# Mutating a minibinder against a Nostoc cupin

The target was a cupin domain-containing protein from an unclassified Nostoc.

Target sequence: MKKHYCYAIQVNQTPSEEELKDLDIFNYPIWTKEVSDIAQVYDADKLCYFLEGEVLVNPIWGEPVHIKKGDLVTFHAGVSSTWQVKSDVKIHYCYPD

Starting binder, 86 residues: EEESLPEILRRAIKALKIIAKGVEDEEELMKQLKFVVRELIRFLEEHGLDEELARKLERIIRKVKDARELIRIAIDILEEALKENQ

Predicted starting complex, target first:
């Protein structure tokens, strides 16, 4: 049995305009990060819409996740990962709970 | 099992090292390091893996109050555990 324990990194690579509108994602704060290696630790669910950039996310539990411009990504509570920020990122984010 | 304990240890060590270098605020450092270590403890206990390591990590979280010392000790413990699983 293949393990699906990416521990709650859900990537929607083609979110519809209706879905983005329903989430009101573009009214949430923007976070940016230059090319670097960083750690991201989430003690609550975090929803991110990637406006720019490319990231390889390496969670401690699970498979690496490639994220790019246009991706709508949910990081569920409990995810601990490192990010290889390959090109400068710009992200709308919120805590949906 | 598709994920091995050595691989998980390597990922945890990498995450803690990046946290130690990148997080300057001591309160935030403590929060992030404890979160990683507690999730690792949960993983070890949940899978019945290396109970001695889990207990060691629980002990240092309770005993060590300085974030910089705690994260260094945690990394050392994990690096030693990684060597023992080679």
């Amino acid at each position: 049995m293949k393990k699906h324990y990416c521990y709650a990194i859900q990537v929607n690579q083609t979110p519809s305009e209706e879905e983005l509108k329903d989430l009101d994602i573009f009214n949430y704060p923007i976070w940016t990060k230059e090319v670097s290696d960083i750690a991201q630790v989430y003690d609550a669910d975090k929803l991110c819409y990637f406006l720019e950039g490319e990231v390889l996310v390496n969670p401690i539990w699970g498979e690496p996740v490639h994220i790019k411009k246009g991706d709508l990504v949910t990081f569920h509570a409990g995810v601990s990962s490192t990010w290889q920020v390959k090109s400068d990122v710009k992200i709308h984010y919120c805590y949906p709970d | 099992e598709e994920e091995s304990l050595p691989e998980i240890l390597r990922r945890a060590i990498k995450a803690l090292k990046i946290i130690a270098k990148g997080v300057e605020d001591e309160e935030e450092l403590m929060k992030q390091l404890k979160f990683v270590v507690r999730e690792l403890i949960r993983f070890l206990e949940e899978h019945g893996l290396d109970e001695e390591l889990a207990r060691k990590l629980e002990r240092i979280i309770r005993k060590v109050k300085d974030a910089r010392e705690l994260i260094r000790i945690a990394i050392d413990i994990l690096e030693e555990a990684l060597k023992e699983n080679q």

All structures and binding effects described here were predicted by computation, and none was measured.

## I to D at position 8 and E to G at position 46

When I to D at position 8 and E to G at position 46 were applied, binding was predicted to weaken. In the starting design, the first parent, I8 on helix 1 lay against target W61, while E46 on helix 2 had no lasting target contact. The candidate could not be placed reliably. Either a charge replacing a hydrophobic contact or a glycine loosening the helix could have been responsible.

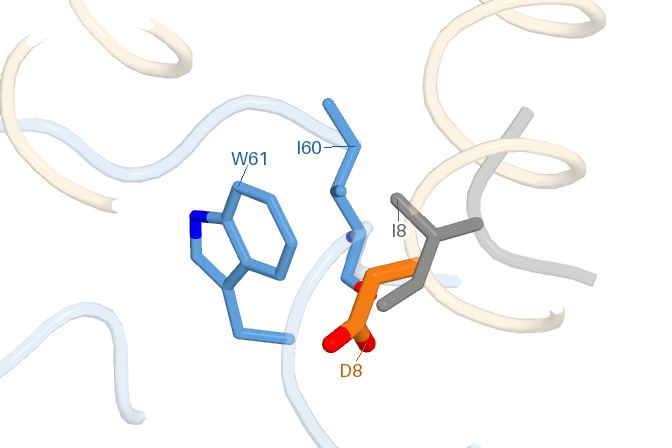
I to D at binder position 8 near target I60 and W61, with the old side chain gray, the new one orange and target residues blue. Each close-up shows one of several predicted models, with close polar atoms joined by dashes; the text goes by what most predictions agree on, which may be fewer bonds.

## E to L at position 3

Predicted affinity for the candidate with E to L at position 3 stayed about level, so the parent was kept. This loop glutamate had touched target W61 and hydrogen-bonded to the G62 backbone. Leucine rested against both without that bond, and binder R11 lost its bond to the target's I60 backbone. Nonpolar contact may have offset these losses.

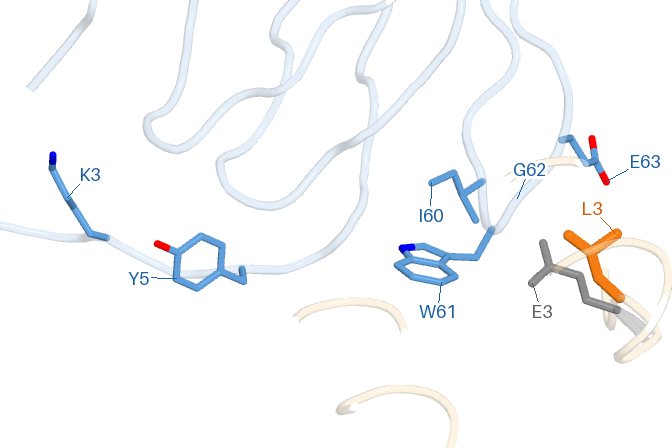
E to L at binder position 3, with target Y5, W61 and G62.

## E to Q at position 2

The candidate with E to Q at position 2 was expected to bind about as well as the parent, which stayed in place. Neither side chain at this loop position engaged the target consistently, so the charge seemed to matter little.

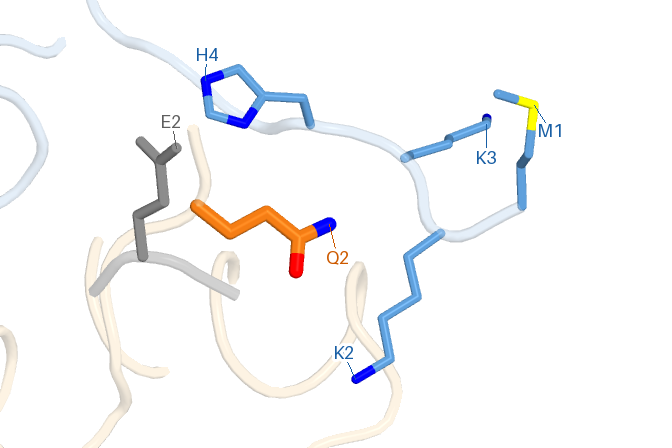
E to Q at binder position 2, with target M1, K2, K3 and H4.

## I to L at position 18

Computed affinity after I to L at position 18 was greatly improved, and this candidate became the parent. From helix 1, both isomers met the same target strand residues, D37, I38, A39 and T82, and binder A12 now also reached target I60. Leucine branches farther from the backbone and suits a helix better, so I suspect the gain came from a better fit to the same patch.

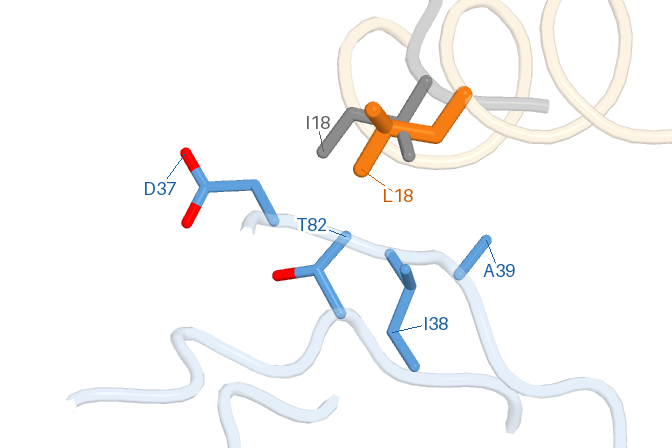
I to L at binder position 18, with target D37, I38, A39 and T82.

## E to Y at position 39

With E to Y at position 39 in place, modelled binding was weaker than the parent's, and the mutation was dropped. The helix 2 glutamate had lain against target W61 and G78. Tyrosine kept both and added target Y5 and Y7, so the contacts alone did not explain the decline.

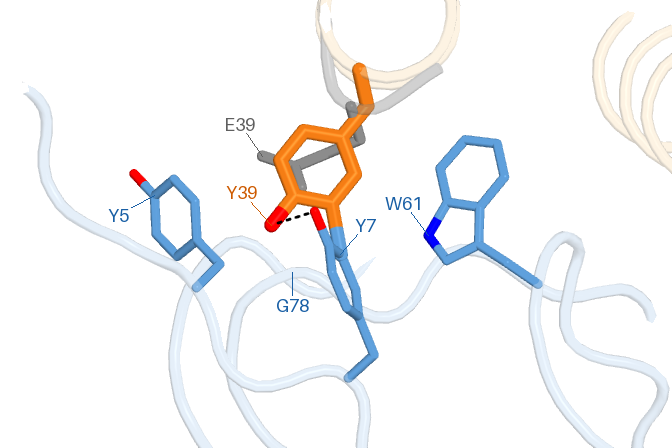
E to Y at binder position 39, with target Y5, Y7, W61 and G78.

## V to T at position 36

In terms of predicted binding, V to T at position 36 was a large improvement, and it was carried forward. Valine on helix 2 had only grazed target V41, I60 and S80. Threonine sat against S80 and hydrogen-bonded to it, although binder I19 lost contact with target A39. Threonine is nearly valine's shape with a hydroxyl replacing one methyl, so it plausibly gave the serine a polar partner without adding bulk.

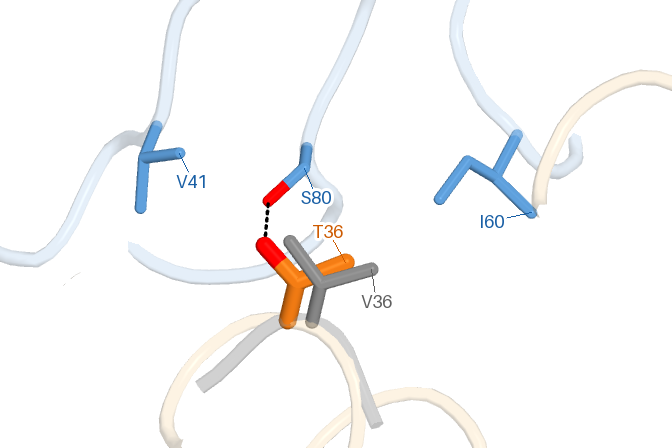
V to T at binder position 36, with target V41, I60 and S80.

## F to I at position 35

When F to I at position 35 was introduced, the hold on the target was expected to weaken, and the parent was retained. The ring on helix 2 had covered target loop residues V41, Y42, D43 and G78; isoleucine missed Y42, presumably for lack of reach. Binder A15 and L40 also lost target I60 and W61, respectively, while binder E39 traded target G78 for V79 and hydrogen bonds to S80.

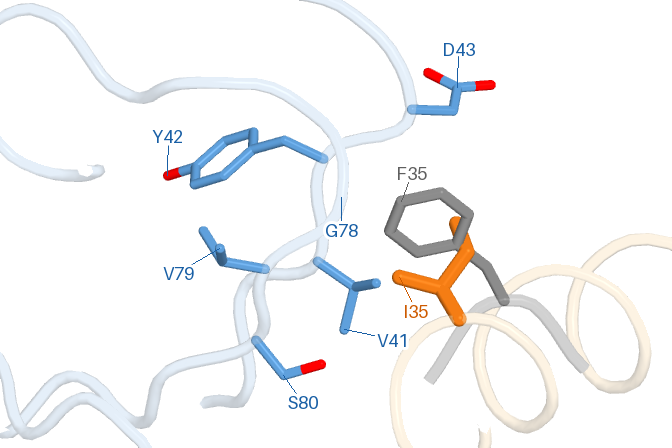
F to I at binder position 35, with target V41, Y42, D43 and G78.

## I to V at position 8

Predicted affinity fell sharply with I to V at position 8, which was discarded. Valine still touched target W61, but binder A12 and A15 both lost target I60, and binder E39 left G78 for the target's I60, V79 and S80. Removing a single carbon may have changed how helix 1 settled onto this hydrophobic loop.

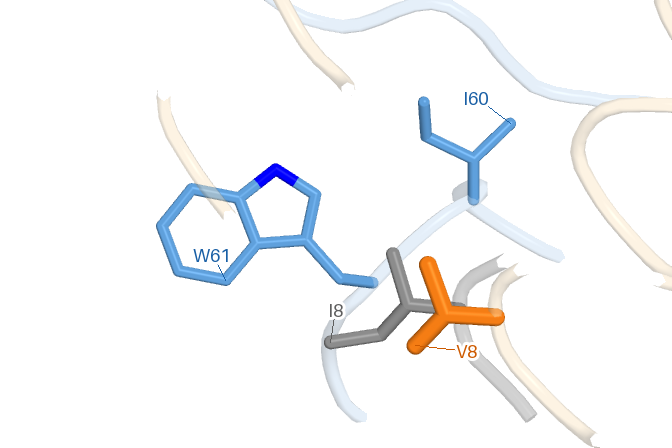
I to V at binder position 8, with target I60 and W61.

## E to V at position 3 and E to Y at position 39

The candidate with E to V at position 3 and E to Y at position 39 was predicted to bind far worse than the parent and was set aside. V3 still touched target G62 but lost the backbone bond and W61. Y39 spread from G78 over target I60, W61, V79 and S80. Binder L40 lost W61, and binder I19 swapped target V41 for A39. This pair alone could not apportion the loss.

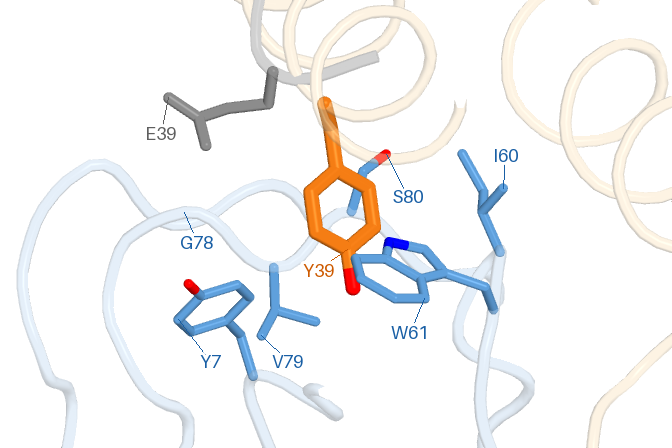
E to Y at binder position 39, with target I60, W61, G78, V79 and S80.

## G to Q at position 22

Modelled affinity after G to Q at position 22 was greatly reduced, so glycine stayed. It had made no persistent target contact from helix 1, whereas glutamine hydrogen-bonded to the target's A39 backbone. However, binder A15 lost target I60, L40 lost W61, and E39 again moved from G78 toward S80. Accommodating the new side chain may have unseated better contacts elsewhere.

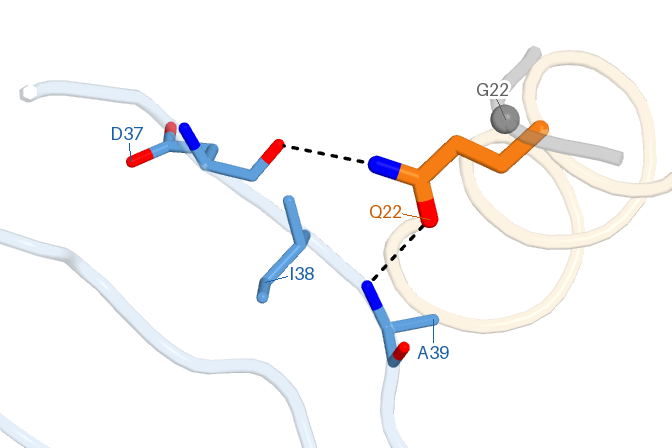
G to Q at binder position 22, with target D37, I38 and A39.

## E to Y at position 39, with T36 present

With E to Y at position 39 alone on this parent, predicted binding was much weaker, and the mutation was rejected. Tyrosine again extended from target G78 across I60, W61, V79 and S80, while binder K14, I19 and L40 lost target T82, V41 and W61, respectively. The ring seemed to win its contacts at the expense of others, and it needed no mutation at position 3 to do harm.

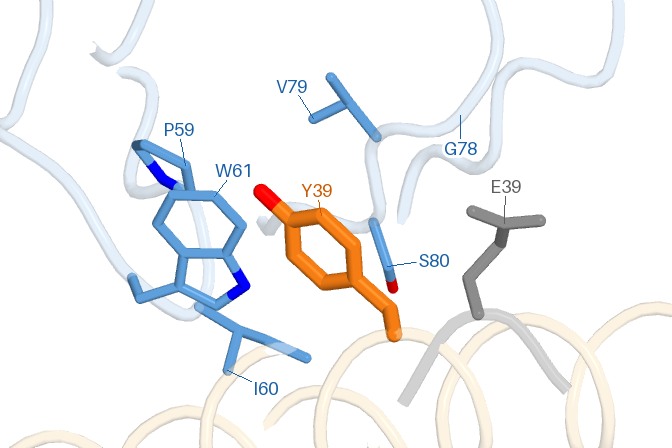
E to Y at binder position 39, with target P59, I60, W61, G78, V79 and S80.

## E to R at positions 3 and 39

For computed binding, E to R at both positions 3 and 39 was neither a clear gain nor a loss, and the parent stood. R3 kept the bond to the target's G62 backbone but no longer nestled against W61 and G62. R39 touched target G78 just as glutamate had. Unless the two effects cancelled, neither site depended on a negative charge.

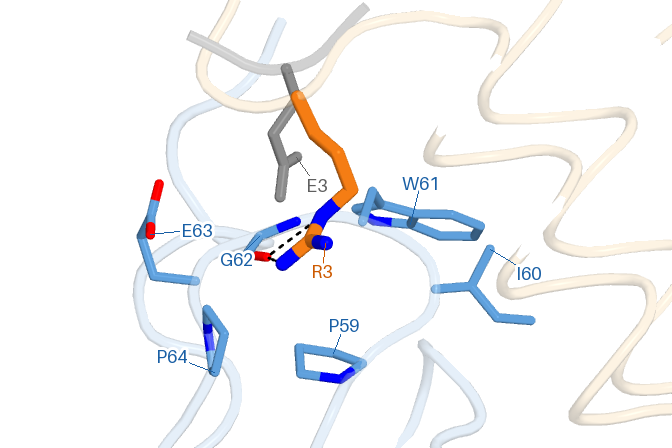
E to R at binder position 3, with target I60, W61, G62 and E63.

## R to W at position 11

When R to W at position 11 was applied, binding was predicted to weaken severely, so arginine was kept. From helix 1 it had lain along target I60 and hydrogen-bonded to the P59 and G62 backbones. Tryptophan instead bonded to the N58 backbone and touched P59, I60, S80 and S81. The binder shifted, gaining a salt bridge from its K14 to target D37 but losing E3's hold on target W61 and G62. Arginine's backbone bonds probably helped set the binder's position.

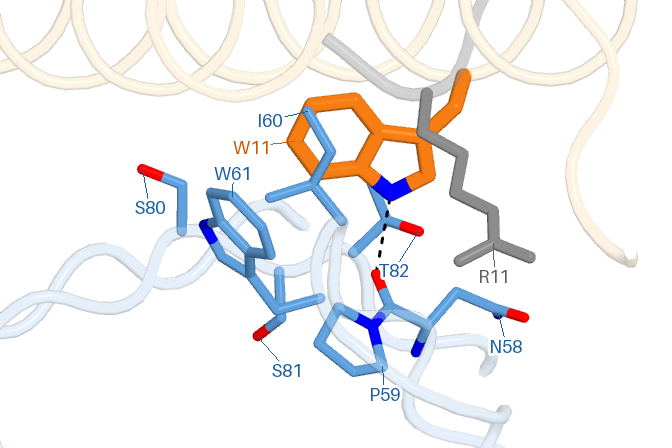
R to W at binder position 11, with target N58, P59, I60, S80 and S81.

## E to H at position 3 and L to M at position 40

Predicted affinity dropped steeply with E to H at position 3 and L to M at position 40, and neither was adopted. H3 merely brushed target G62, without the backbone bond. On helix 2, M40 only skimmed target I60, where leucine had met W61. Binder E39 gained bonds to target S80. Both mutated positions had let go of W61, a plausible cause, though their effects could not be separated.

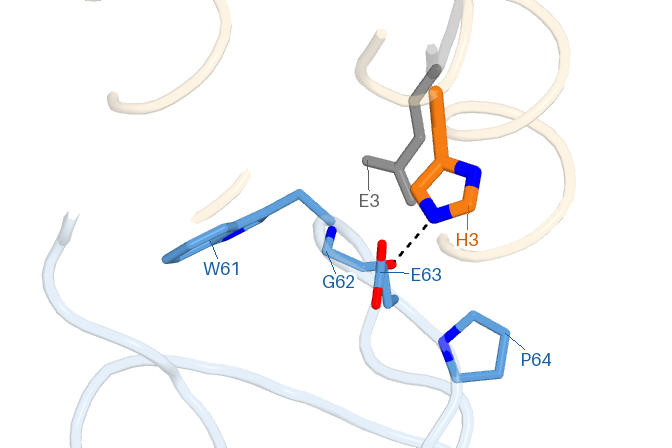
E to H at binder position 3, with target W61, G62 and E63.

## A to V at position 15 and L to I at position 82

The candidate with A to V at position 15 and L to I at position 82 was predicted to bind better, and it became the parent. On helix 1, valine extended alanine's contact with target I60 to S80 and S81. Binder I8 also gained I60, and binder R11 switched a backbone bond from target G62 to I60. Position 82, on helix 4, had no sustained target contact either way. Valine filling spare room was the simpler explanation, but neither mutation was tested alone.

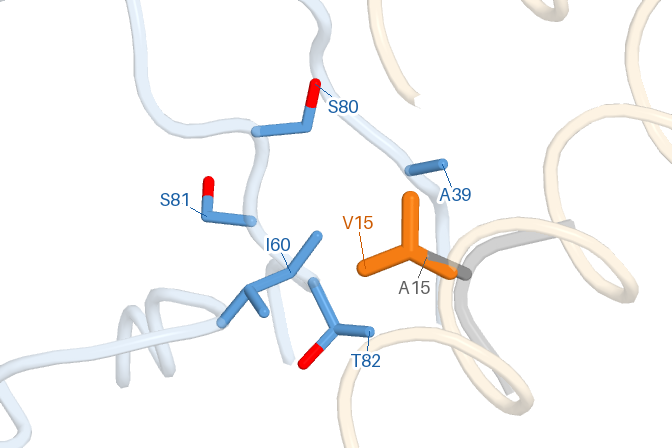
A to V at binder position 15, with target I60, S80 and S81.

## E to Y at position 39, with V15 and I82 present

Expected affinity after E to Y at position 39 was greatly reduced on this parent, so glutamate remained. Tyrosine added target W61, V79 and S80 to G78, but binder E3 and I8 lost target Y5, and I8 also lost I60. The rigid ring may have disturbed the fit around it.

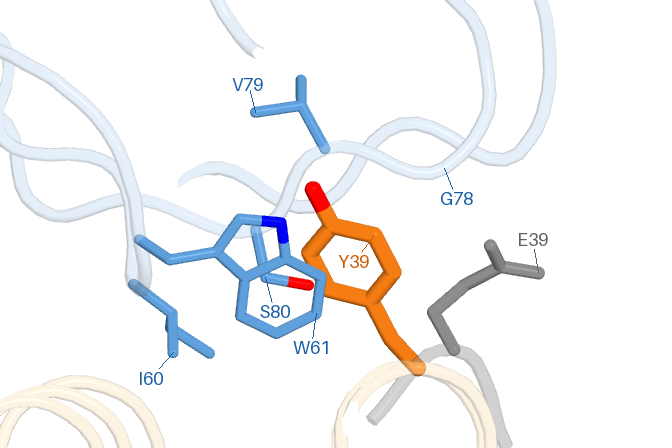
E to Y at binder position 39, with target I60, W61, G78, V79 and S80.

## The resulting design

The best design carried I to L at position 18, V to T at position 36, A to V at position 15 and L to I at position 82. It was predicted to bind far better than the starting design, with a confidently modelled interface.

Final sequence: EEESLPEILRRAIKVLKLIAKGVEDEEELMKQLKFTVRELIRFLEEHGLDEELARKLERIIRKVKDARELIRIAIDILEEAIKENQ

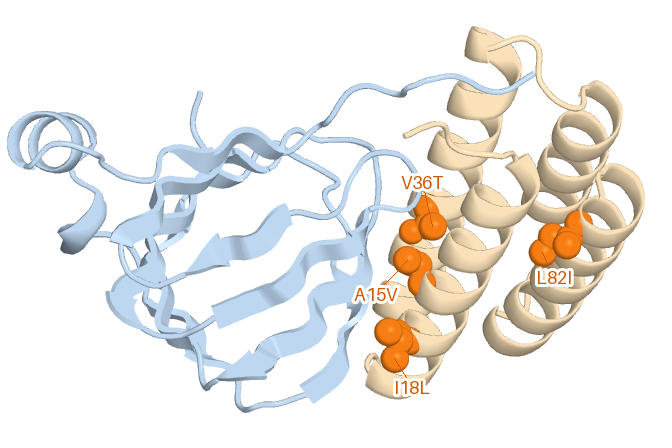
The final complex, with the target pale blue, the binder pale orange and side chains that differ from the start shown as orange spheres.

## What the target wanted

The predictions favored hydrophobic cover around the target's I60 and W61, supplied by binder I8, A12, V15, L40 and F43, with R11 bonding to the adjacent backbone. They also favored leucine at binder position 18 against target D37, I38, A39 and T82, an aromatic ring at 35 over target V41, Y42 and D43, and threonine's small polar side chain at 36 beside target S80. Binder positions 2 and 3 tolerated some substitutions, and a flexible, charged residue suited 39.

They argued against trimming binder I8 or F35, and against glutamine at 22, tryptophan at 11 or tyrosine at 39. Extra contacts often came with weaker predicted binding when existing ones were lost, and the clearest modelled gains came from refining shape or polarity at nearly constant size.